Researcher: The target is a bacterial DUF4279 domain-containing protein: MNAPVSAAELKEKLKKEKTIEVCGLAFRIRRVPLLFLGDETADFWSIARQGKDALAKRINELIANPKLPQFRRVLLYGVISPKICVGDEDKDAVPVDAILSEYSLAVGLYVEIINFTLDSITKET

The starting minibinder is: NEEEDLEKIRAFLDRLRDKVEAMPSATSPDDREKRFDALYDILMSNDFQEEFERIKDSLEGQALAMQVFIRFIIALIFRALR

Predicted complex (target, then binder):
Amino acid sequence: MNAPVSAAELKEKLKKEKTIEVCGLAFRIRRVPLLFLGDETADFWSIARQGKDALAKRINELIANPKLPQFRRVLLYGVISPKICVGDEDKDAVPVDAILSEYSLAVGLYVEIINFTLDSITKET
Amino acid sequence: NEEEDLEKIRAFLDRLRDKVEAMPSATSPDDREKRFDALYDILMSNDFQEEFERIKDSLEGQALAMQVFIRFIIALIFRALR
Repeated sequence: MNAPVSAAELKEKLKKEKTIEVCGLAFRIRRVPLLFLGDETADFWSIARQGKDALAKRINELIANPKLPQFRRVLLYGVISPKICVGDEDKDAVPVDAILSEYSLAVGLYVEIINFTLDSITKET
Repeated sequence: NEEEDLEKIRAFLDRLRDKVEAMPSATSPDDREKRFDALYDILMSNDFQEEFERIKDSLEGQALAMQVFIRFIIALIFRALR
């Protein structure tokens, strides 16, 4: 069905940033360039077809990697407030590695940023 | 048309996210395993695979869009495992 977009929906899609809540904390986020997402998952379906245990093992290996380049790029660029930085030298910023060590926070932020990014794809043509 | 195809992708991913978020919070290793098994069954189901193939064909080989799609699925797996 090809219904016209509502005013509220269009207004949301035109926003440059969004306030979201992860782990009981409020964050301001923005959309990220799709190129930041990389191709670290080229084998995903091949491994998934081998069975549950093979996929679970691969995902656990990805979780154990504290320097997931995709997560780093998305968090550094996509979180506007608080400021996120590489390293711990900026007292007014949160080191990205501190966030990555808090699994629920890192994944929650990542999913919200990606969802916000994908939300705009239908309107960026 | 590209705009319509991208909306289908977003709608498809929103449905998957909603299913994951409806899963009970994990309080034990058994709960995490059950949530992963449920998500795996959704991903490997015929209905999901057929819709995924239609979206893939509709995108005409846009590798970046497919990477985004798979990255979103991986993030949902991470959330289900927590």

Modeller: All structures and binding outcomes here are computed predictions, not measurements.

Researcher: What do R71K, I74E and R82A do to the binder? Arg71 and Ile74 in helix 4, and Arg82 at the tail, have no consistent target contacts.

Modeller: The variant is predicted to bind worse, so the start remains the running best. It cannot be placed reliably on the target, and the contacts don't explain why.

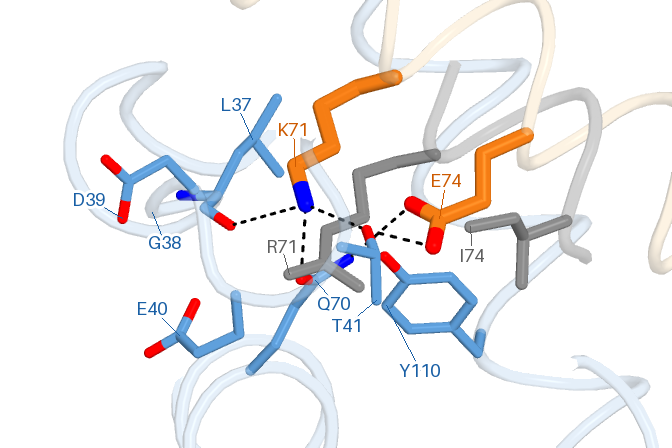
R71K and I74E near target Leu37, Glu40 and Tyr110, with old side chains gray, new ones orange and target residues blue. These views use one predicted model apiece and draw its polar contacts as dashes; the text follows the consensus of the predictions, so the two can differ.

Researcher: And L6M, R10M and L81F? In helix 1, Leu6 has no regular partner and Arg10 grazes target Leu118. Leu81 in helix 4 brushes target Tyr103.

Modeller: Predicted affinity decreases, and the substitutions are dropped. The binding geometry is uncertain, and such light original contacts offer little explanation.

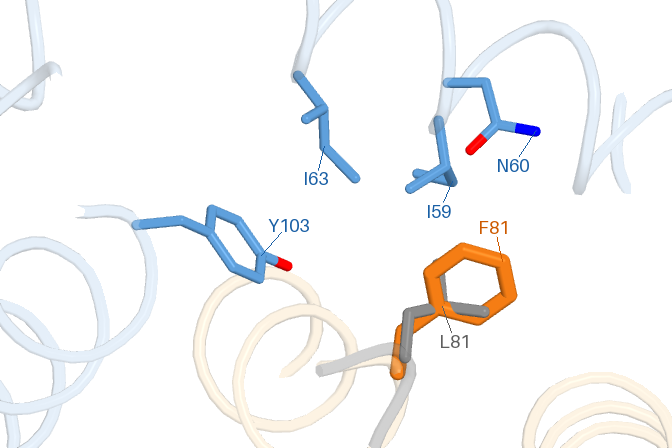
L81F, overlaid on the earlier pose, near target Ile59, Ile63 and Tyr103.

Researcher: What about F36P, D37N and F78Y? In helix 2, Phe36 rests against target Lys52, Leu55 and Ala56, and Asp37 forms a salt bridge with that lysine. Phe78 in helix 4 makes no lasting contact.

Modeller: Computed binding goes down, so none is kept. No dependable arrangement emerges. Proline may distort helix 2, and asparagine lacks the charge for the bridge, but their effects aren't separated.

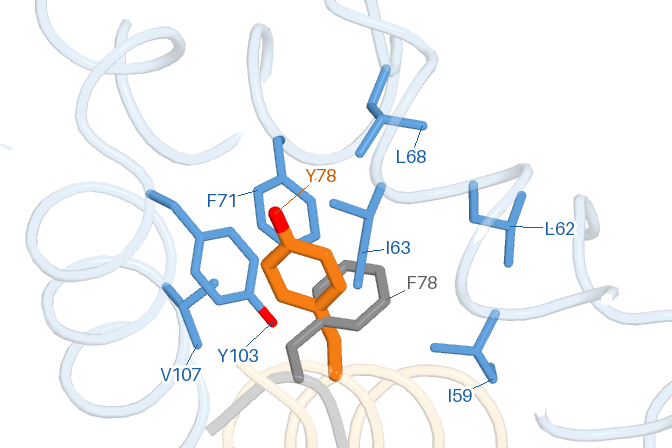
F78Y, overlaid on the earlier pose, near target Ile59, Ile63 and Phe71.

Researcher: How do E3K, F78L and R82A fare? Glu3 in helix 1 pairs with target Lys123, while binder Phe78 and Arg82 lack stable partners.

Modeller: This variant is predicted to bind better and becomes the running best. The binder shifts, setting Leu78 against target Ile59, Ile63 and Phe71, and Ala82 against target Tyr103. Binder Ile70 and Arg71 gain target Trp45 and Leu37, respectively, while Lys3 only skims target Thr125. The smaller side chains may let helix 4 settle onto this hydrophobic surface.

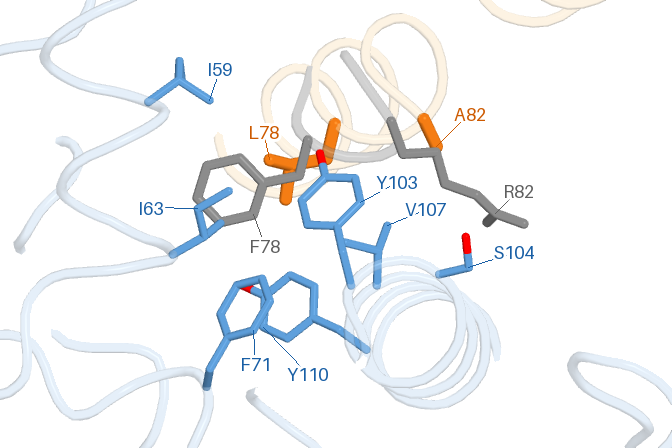
F78L and R82A with target Ile59, Ile63, Phe71 and Tyr103.

Researcher: What happens with F52Q, R71M and L81F? Phe52 in helix 3 leans on target Trp45. Arg71 now hydrogen-bonds to target Gln70 and the Leu37 backbone, and pairs with target Glu40. Leu81 grazes target Ile59 and Tyr103.

Modeller: Predicted affinity decreases, and the running best stands. The placement is unreliable, but losing an aromatic contact and arginine's polar bonds could both contribute.

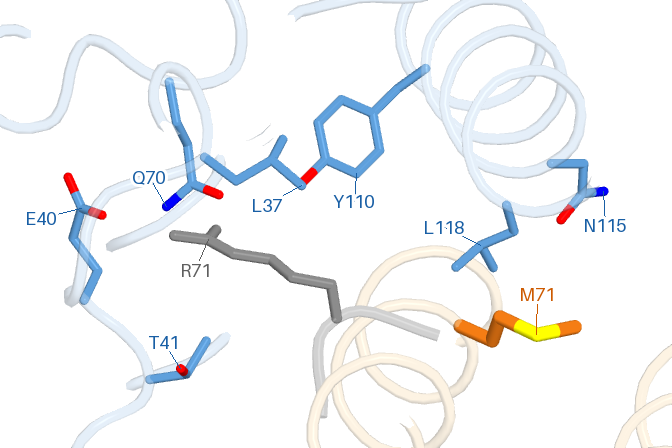
R71M, overlaid on the earlier pose, near target Leu37, Glu40 and Gln70.

Researcher: And F72Y, I74R and L78Q, all in helix 4? Phe72 brushes target Asn115. Ile74 meets target Thr41, Phe44, Ile59 and Leu62, and Leu78 meets target Ile59, Ile63 and Phe71.

Modeller: The variant is predicted to bind far worse and is discarded. It finds no convincing fit, probably because charged and polar groups replace hydrocarbon against a largely nonpolar surface.

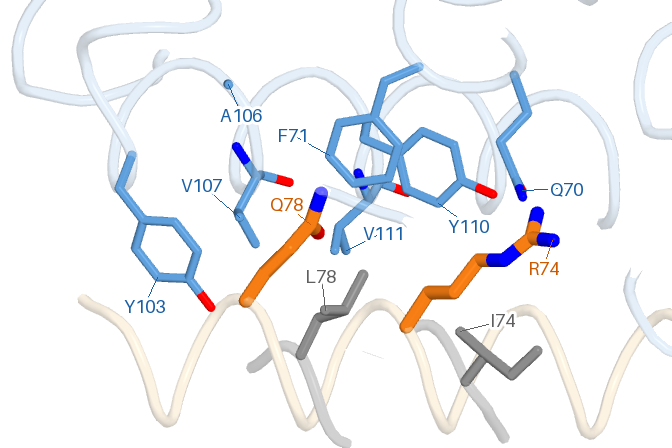
I74R and L78Q, overlaid on the earlier pose, near target Phe71, Val107 and Tyr110.

Researcher: What of D37E, Y40Q and F52Y? Asp37 pairs with target Lys52, and Phe52 contacts target Trp45. Tyr40 in helix 2 lies along target Gly51, Lys52 and Leu55, hydrogen-bonding to the target backbone at Ala48 and Lys52.

Modeller: Computed binding goes down sharply, so these are dropped. The pose is unresolved. One plausible cause is that glutamine cannot reproduce tyrosine's broad ring and reach.

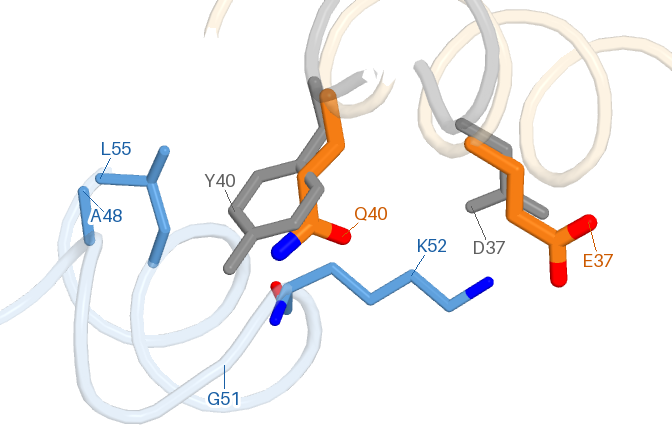
Y40Q and D37E, overlaid on the earlier pose, near target Ala48, Lys52 and Leu55.

Researcher: What do Q49L and F72R do? Gln49 in helix 3 lightly contacts target Trp45 and Arg49, as Phe72 does target Asn115.

Modeller: Predicted affinity increases, and both join the running best. Leu49 rests on target Trp45. Arg72 forms a salt bridge with target Asp119, lies against target Leu118, and hydrogen-bonds to its backbone and to target Asn115. The binder shifts, losing some contacts while Ala82 reaches target Ser104 and Val107. Both substitutions seem to match their surroundings, one nonpolar and one partly acidic, so neither gets sole credit.

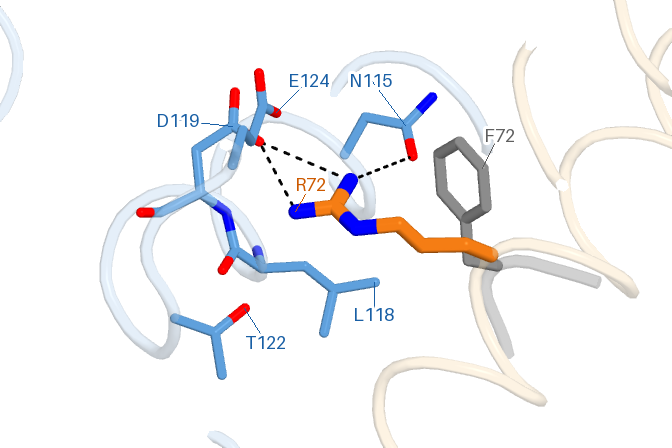
F72R with target Asn115, Leu118 and Asp119.

Researcher: How about F36M, Q67A and V68M? Phe36 covers target Lys52, Leu55 and Ala56. In helix 4, Gln67 meets target Thr41, and Val68 meets target Leu118 and Thr122.

Modeller: This variant is predicted to bind much worse, leaving the running best unchanged. Met36 contacts target Ala56 and Ile59, Ala67 has no regular partner, and Met68 moves to target Lys123. Binder Arg71 also loses its salt bridge. The packing of both helices may suffer.

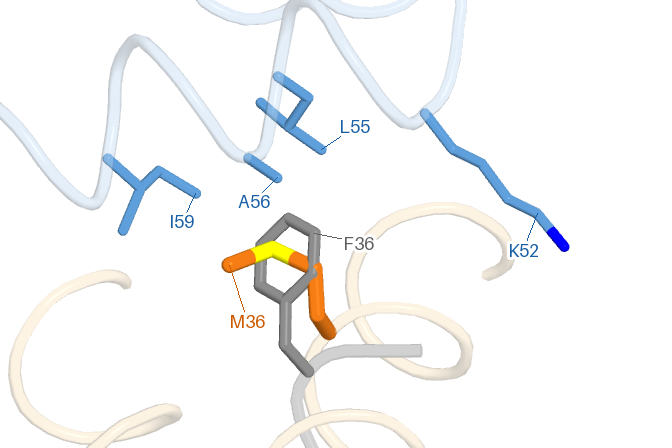
F36M with target Lys52, Leu55, Ala56 and Ile59.

Researcher: And R72L with A75S? Arg72 bonds to target Asn115, Leu118 and Asp119. Ala75, a turn along, skims target Val111 and Asn115.

Modeller: Predicted affinity decreases greatly, and neither is kept. Leu72 retains only nonpolar contact with target Leu118. Ser75 hydrogen-bonds to target Asn115, which apparently cannot replace arginine's polar network.

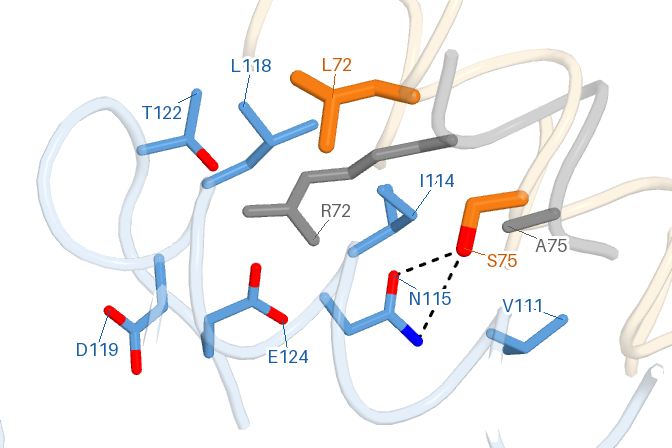
R72L and A75S with target Asn115, Leu118 and Asp119.

Researcher: What about I74L and A82E? Ile74 touches target Phe44. Ala82 sits against target Val107, its backbone hydrogen-bonded to target Ser104.

Modeller: Computed binding goes down steeply, so both are dropped. Leu74 reaches target Phe44 and Leu62, but Glu82 makes only glancing contacts and loses the hydrogen bond. A larger, charged tail residue may fit poorly, though leucine could share the blame.

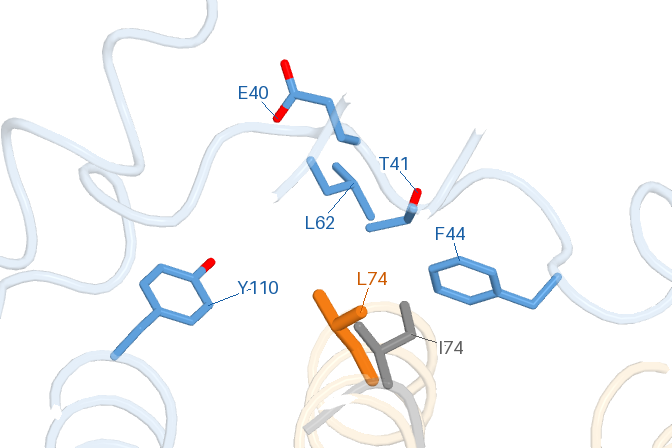
I74L with target Phe44, Leu62 and Tyr110.

Researcher: How do D37R, Y40R and F52Y fare? Asp37 still pairs with target Lys52, Tyr40 spans target Ala48, Gly51, Lys52 and Leu55, and Phe52 meets target Trp45.

Modeller: The variant is predicted to bind far worse and is set aside. It has no trustworthy placement. Two arginines beside target Lys52 would likely turn attraction into repulsion, besides removing the ring at binder position 40.

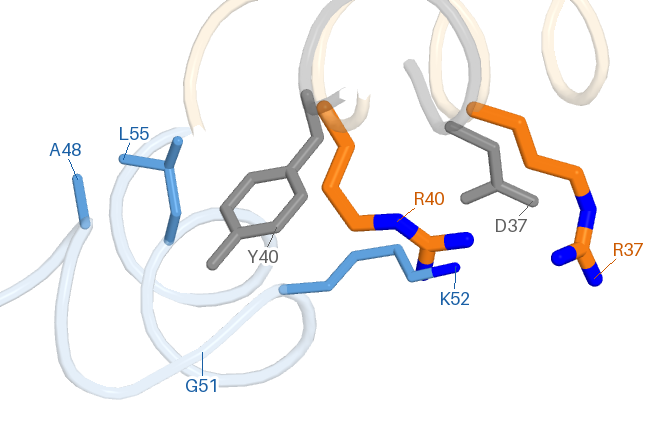
Y40R and D37R, overlaid on the earlier pose, near target Ala48, Lys52 and Leu55.

Researcher: And L6Q with R72Y? Leu6 now grazes target Thr125, while Arg72 holds target Asn115, Leu118 and Asp119.

Modeller: Predicted affinity decreases, and the running best stays. In a shifted pose, Gln6 hydrogen-bonds to target Thr122, and Tyr72 lies against target Val111, Ile114 and Asn115. The bridge to target Asp119 is gone, again suggesting that packing alone is a poor substitute there.

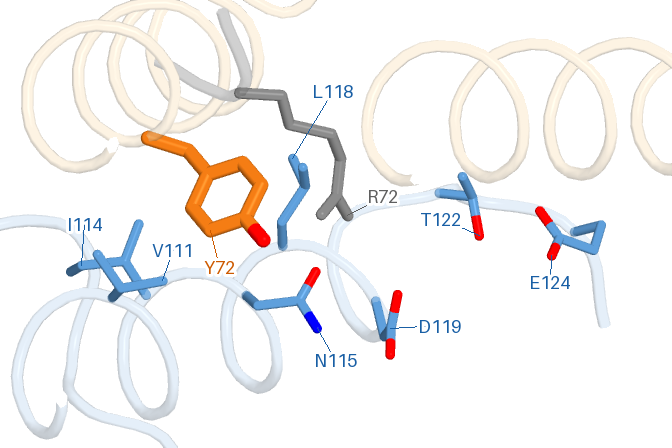
R72Y with target Val111, Ile114, Asn115 and Asp119.

Researcher: What happens with L64F and R71H? Leu64 in helix 4 touches target Ile121. Arg71 contacts target Leu37, Thr41 and Leu118, bonds to the target's Gly38 backbone and pairs with its Glu40.

Modeller: Computed binding goes down, so neither carries forward. Phe64 has no consistent partner, and His71 keeps only target Leu37. Lost contacts at either position could be responsible.

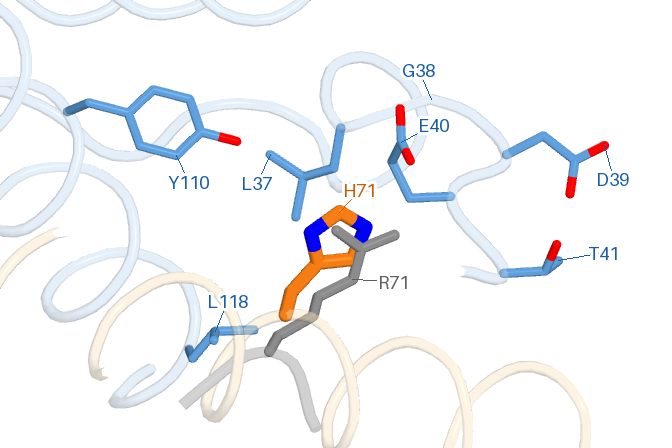
R71H with target Leu37, Gly38 and Glu40.

Researcher: How about F36T and D37E? Phe36 still covers target Lys52, Leu55 and Ala56, and binder Asp37 pairs with that lysine.

Modeller: Predicted affinity decreases sharply, and both are discarded. Neither Thr36 nor Glu37 holds a lasting contact, and binder Tyr40 loses its hydrogen bond to the target's Ala48 backbone. Threonine is probably too small to replace the ring, and glutamate, despite keeping the charge, may be poorly placed for the bridge.

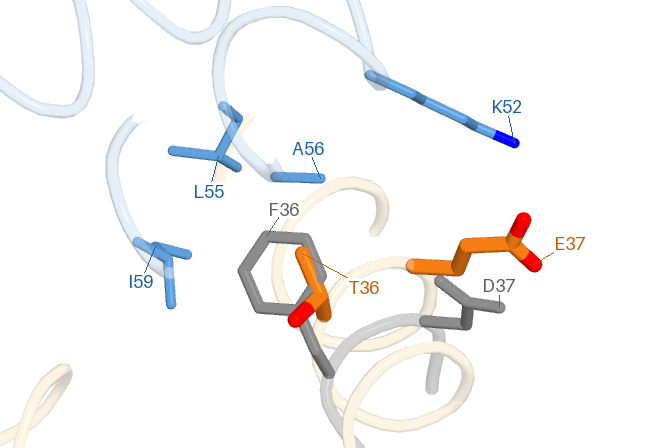
F36T and D37E near target Lys52, Leu55, Ala56 and Ile59.

Researcher: What do L43M, R71K and I74E do? Leu43 in helix 2 meets target Trp45. Arg71 still contacts target Leu37, Gly38, Glu40, Thr41 and Leu118, and Ile74 touches target Phe44.

Modeller: The variant is predicted to bind better and becomes the running best. Met43 reaches target Phe44, Trp45 and Leu55, its backbone hydrogen-bonding to the tryptophan. Lys71 gives up the salt bridge but bonds to the target's Leu37 backbone. Glu74 lies against target Phe44, Leu62 and Tyr110 and hydrogen-bonds to that tyrosine, which may help accommodate its charge.

R71K and I74E accompany lower predicted affinity on the starting design, alongside R82A. The difference may come from Met43 or from the intervening shifts in pose.

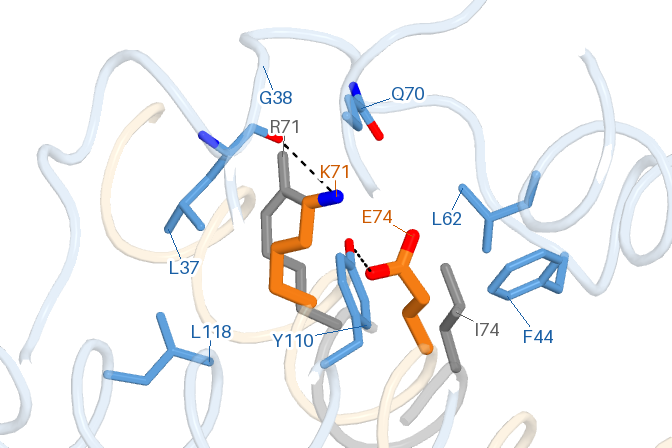
R71K and I74E with target Leu37, Phe44, Leu62 and Tyr110.

Researcher: What of L16F and F52H? Leu16 in helix 1 brushes target Trp45, and Phe52 now contacts target Asp43 and Trp45.

Modeller: Computed binding goes up, and both are kept. Phe16 rests against target Trp45, while His52 retains both partners. Binder Lys56 gains target Asp43 and Ser46, although Ala82 loses its hydrogen bond. Phenylalanine may cover the tryptophan more fully, and a polar ring may suit the neighboring aspartate, but neither effect is isolated.

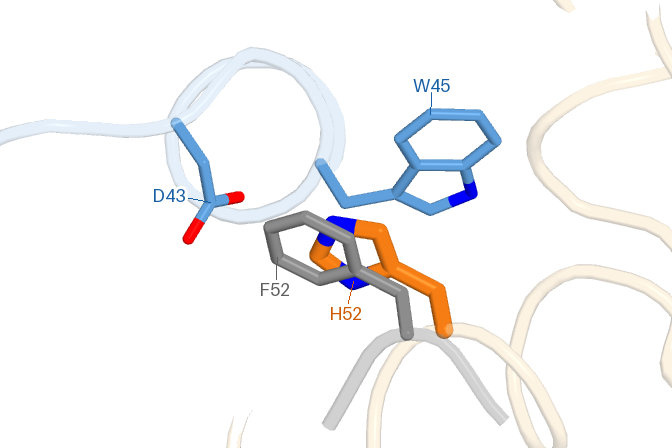
F52H with target Asp43 and Trp45.

Researcher: Which design is best overall?

Modeller: That variant, which is predicted to bind far better than the start. It carries E3K, L16F, L43M, Q49L, F52H, R71K, F72R, I74E, F78L and R82A: NEKEDLEKIRAFLDRFRDKVEAMPSATSPDDREKRFDALYDIMMSNDFLEEHERIKDSLEGQALAMQVFIKRIEALILRALA

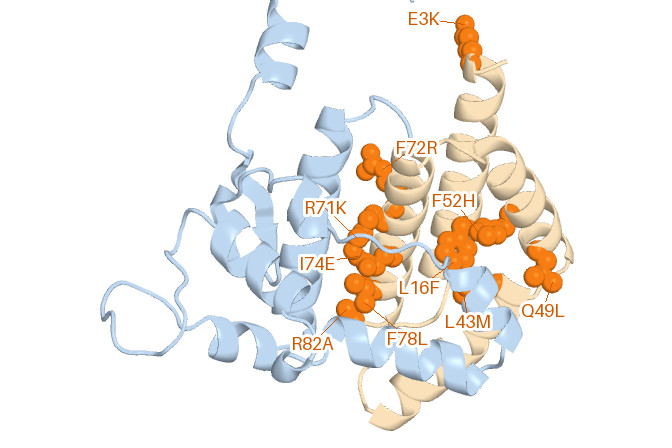
The final complex, with the target pale blue, the binder pale orange and side chains that differ from the start as orange spheres.

Researcher: What does this target want from a binder?

Modeller: The predictions favor hydrophobic and aromatic cover for target Phe44 and Trp45, supplied by binder Phe12, Phe16, Met43, His52 and Ile73. On helix 2, they favor rings at 36 and 40, with Asp37 opposite target Lys52. Along helix 4 and the tail, they favor Arg72 against target Asn115 and Asp119, nonpolar Leu78 by target Leu62 and Ile63, and a small residue at 82. Binder Lys71 and Glu74 appear to suit target Leu37 and Tyr110, but only in some settings.

They argue against proline in helix 2, positive charges facing target Lys52, uncharged replacements for binder Arg72, arginine at 74, polar residues at 78 and glutamate at 82. Each preference is inferred from substitutions made in combination.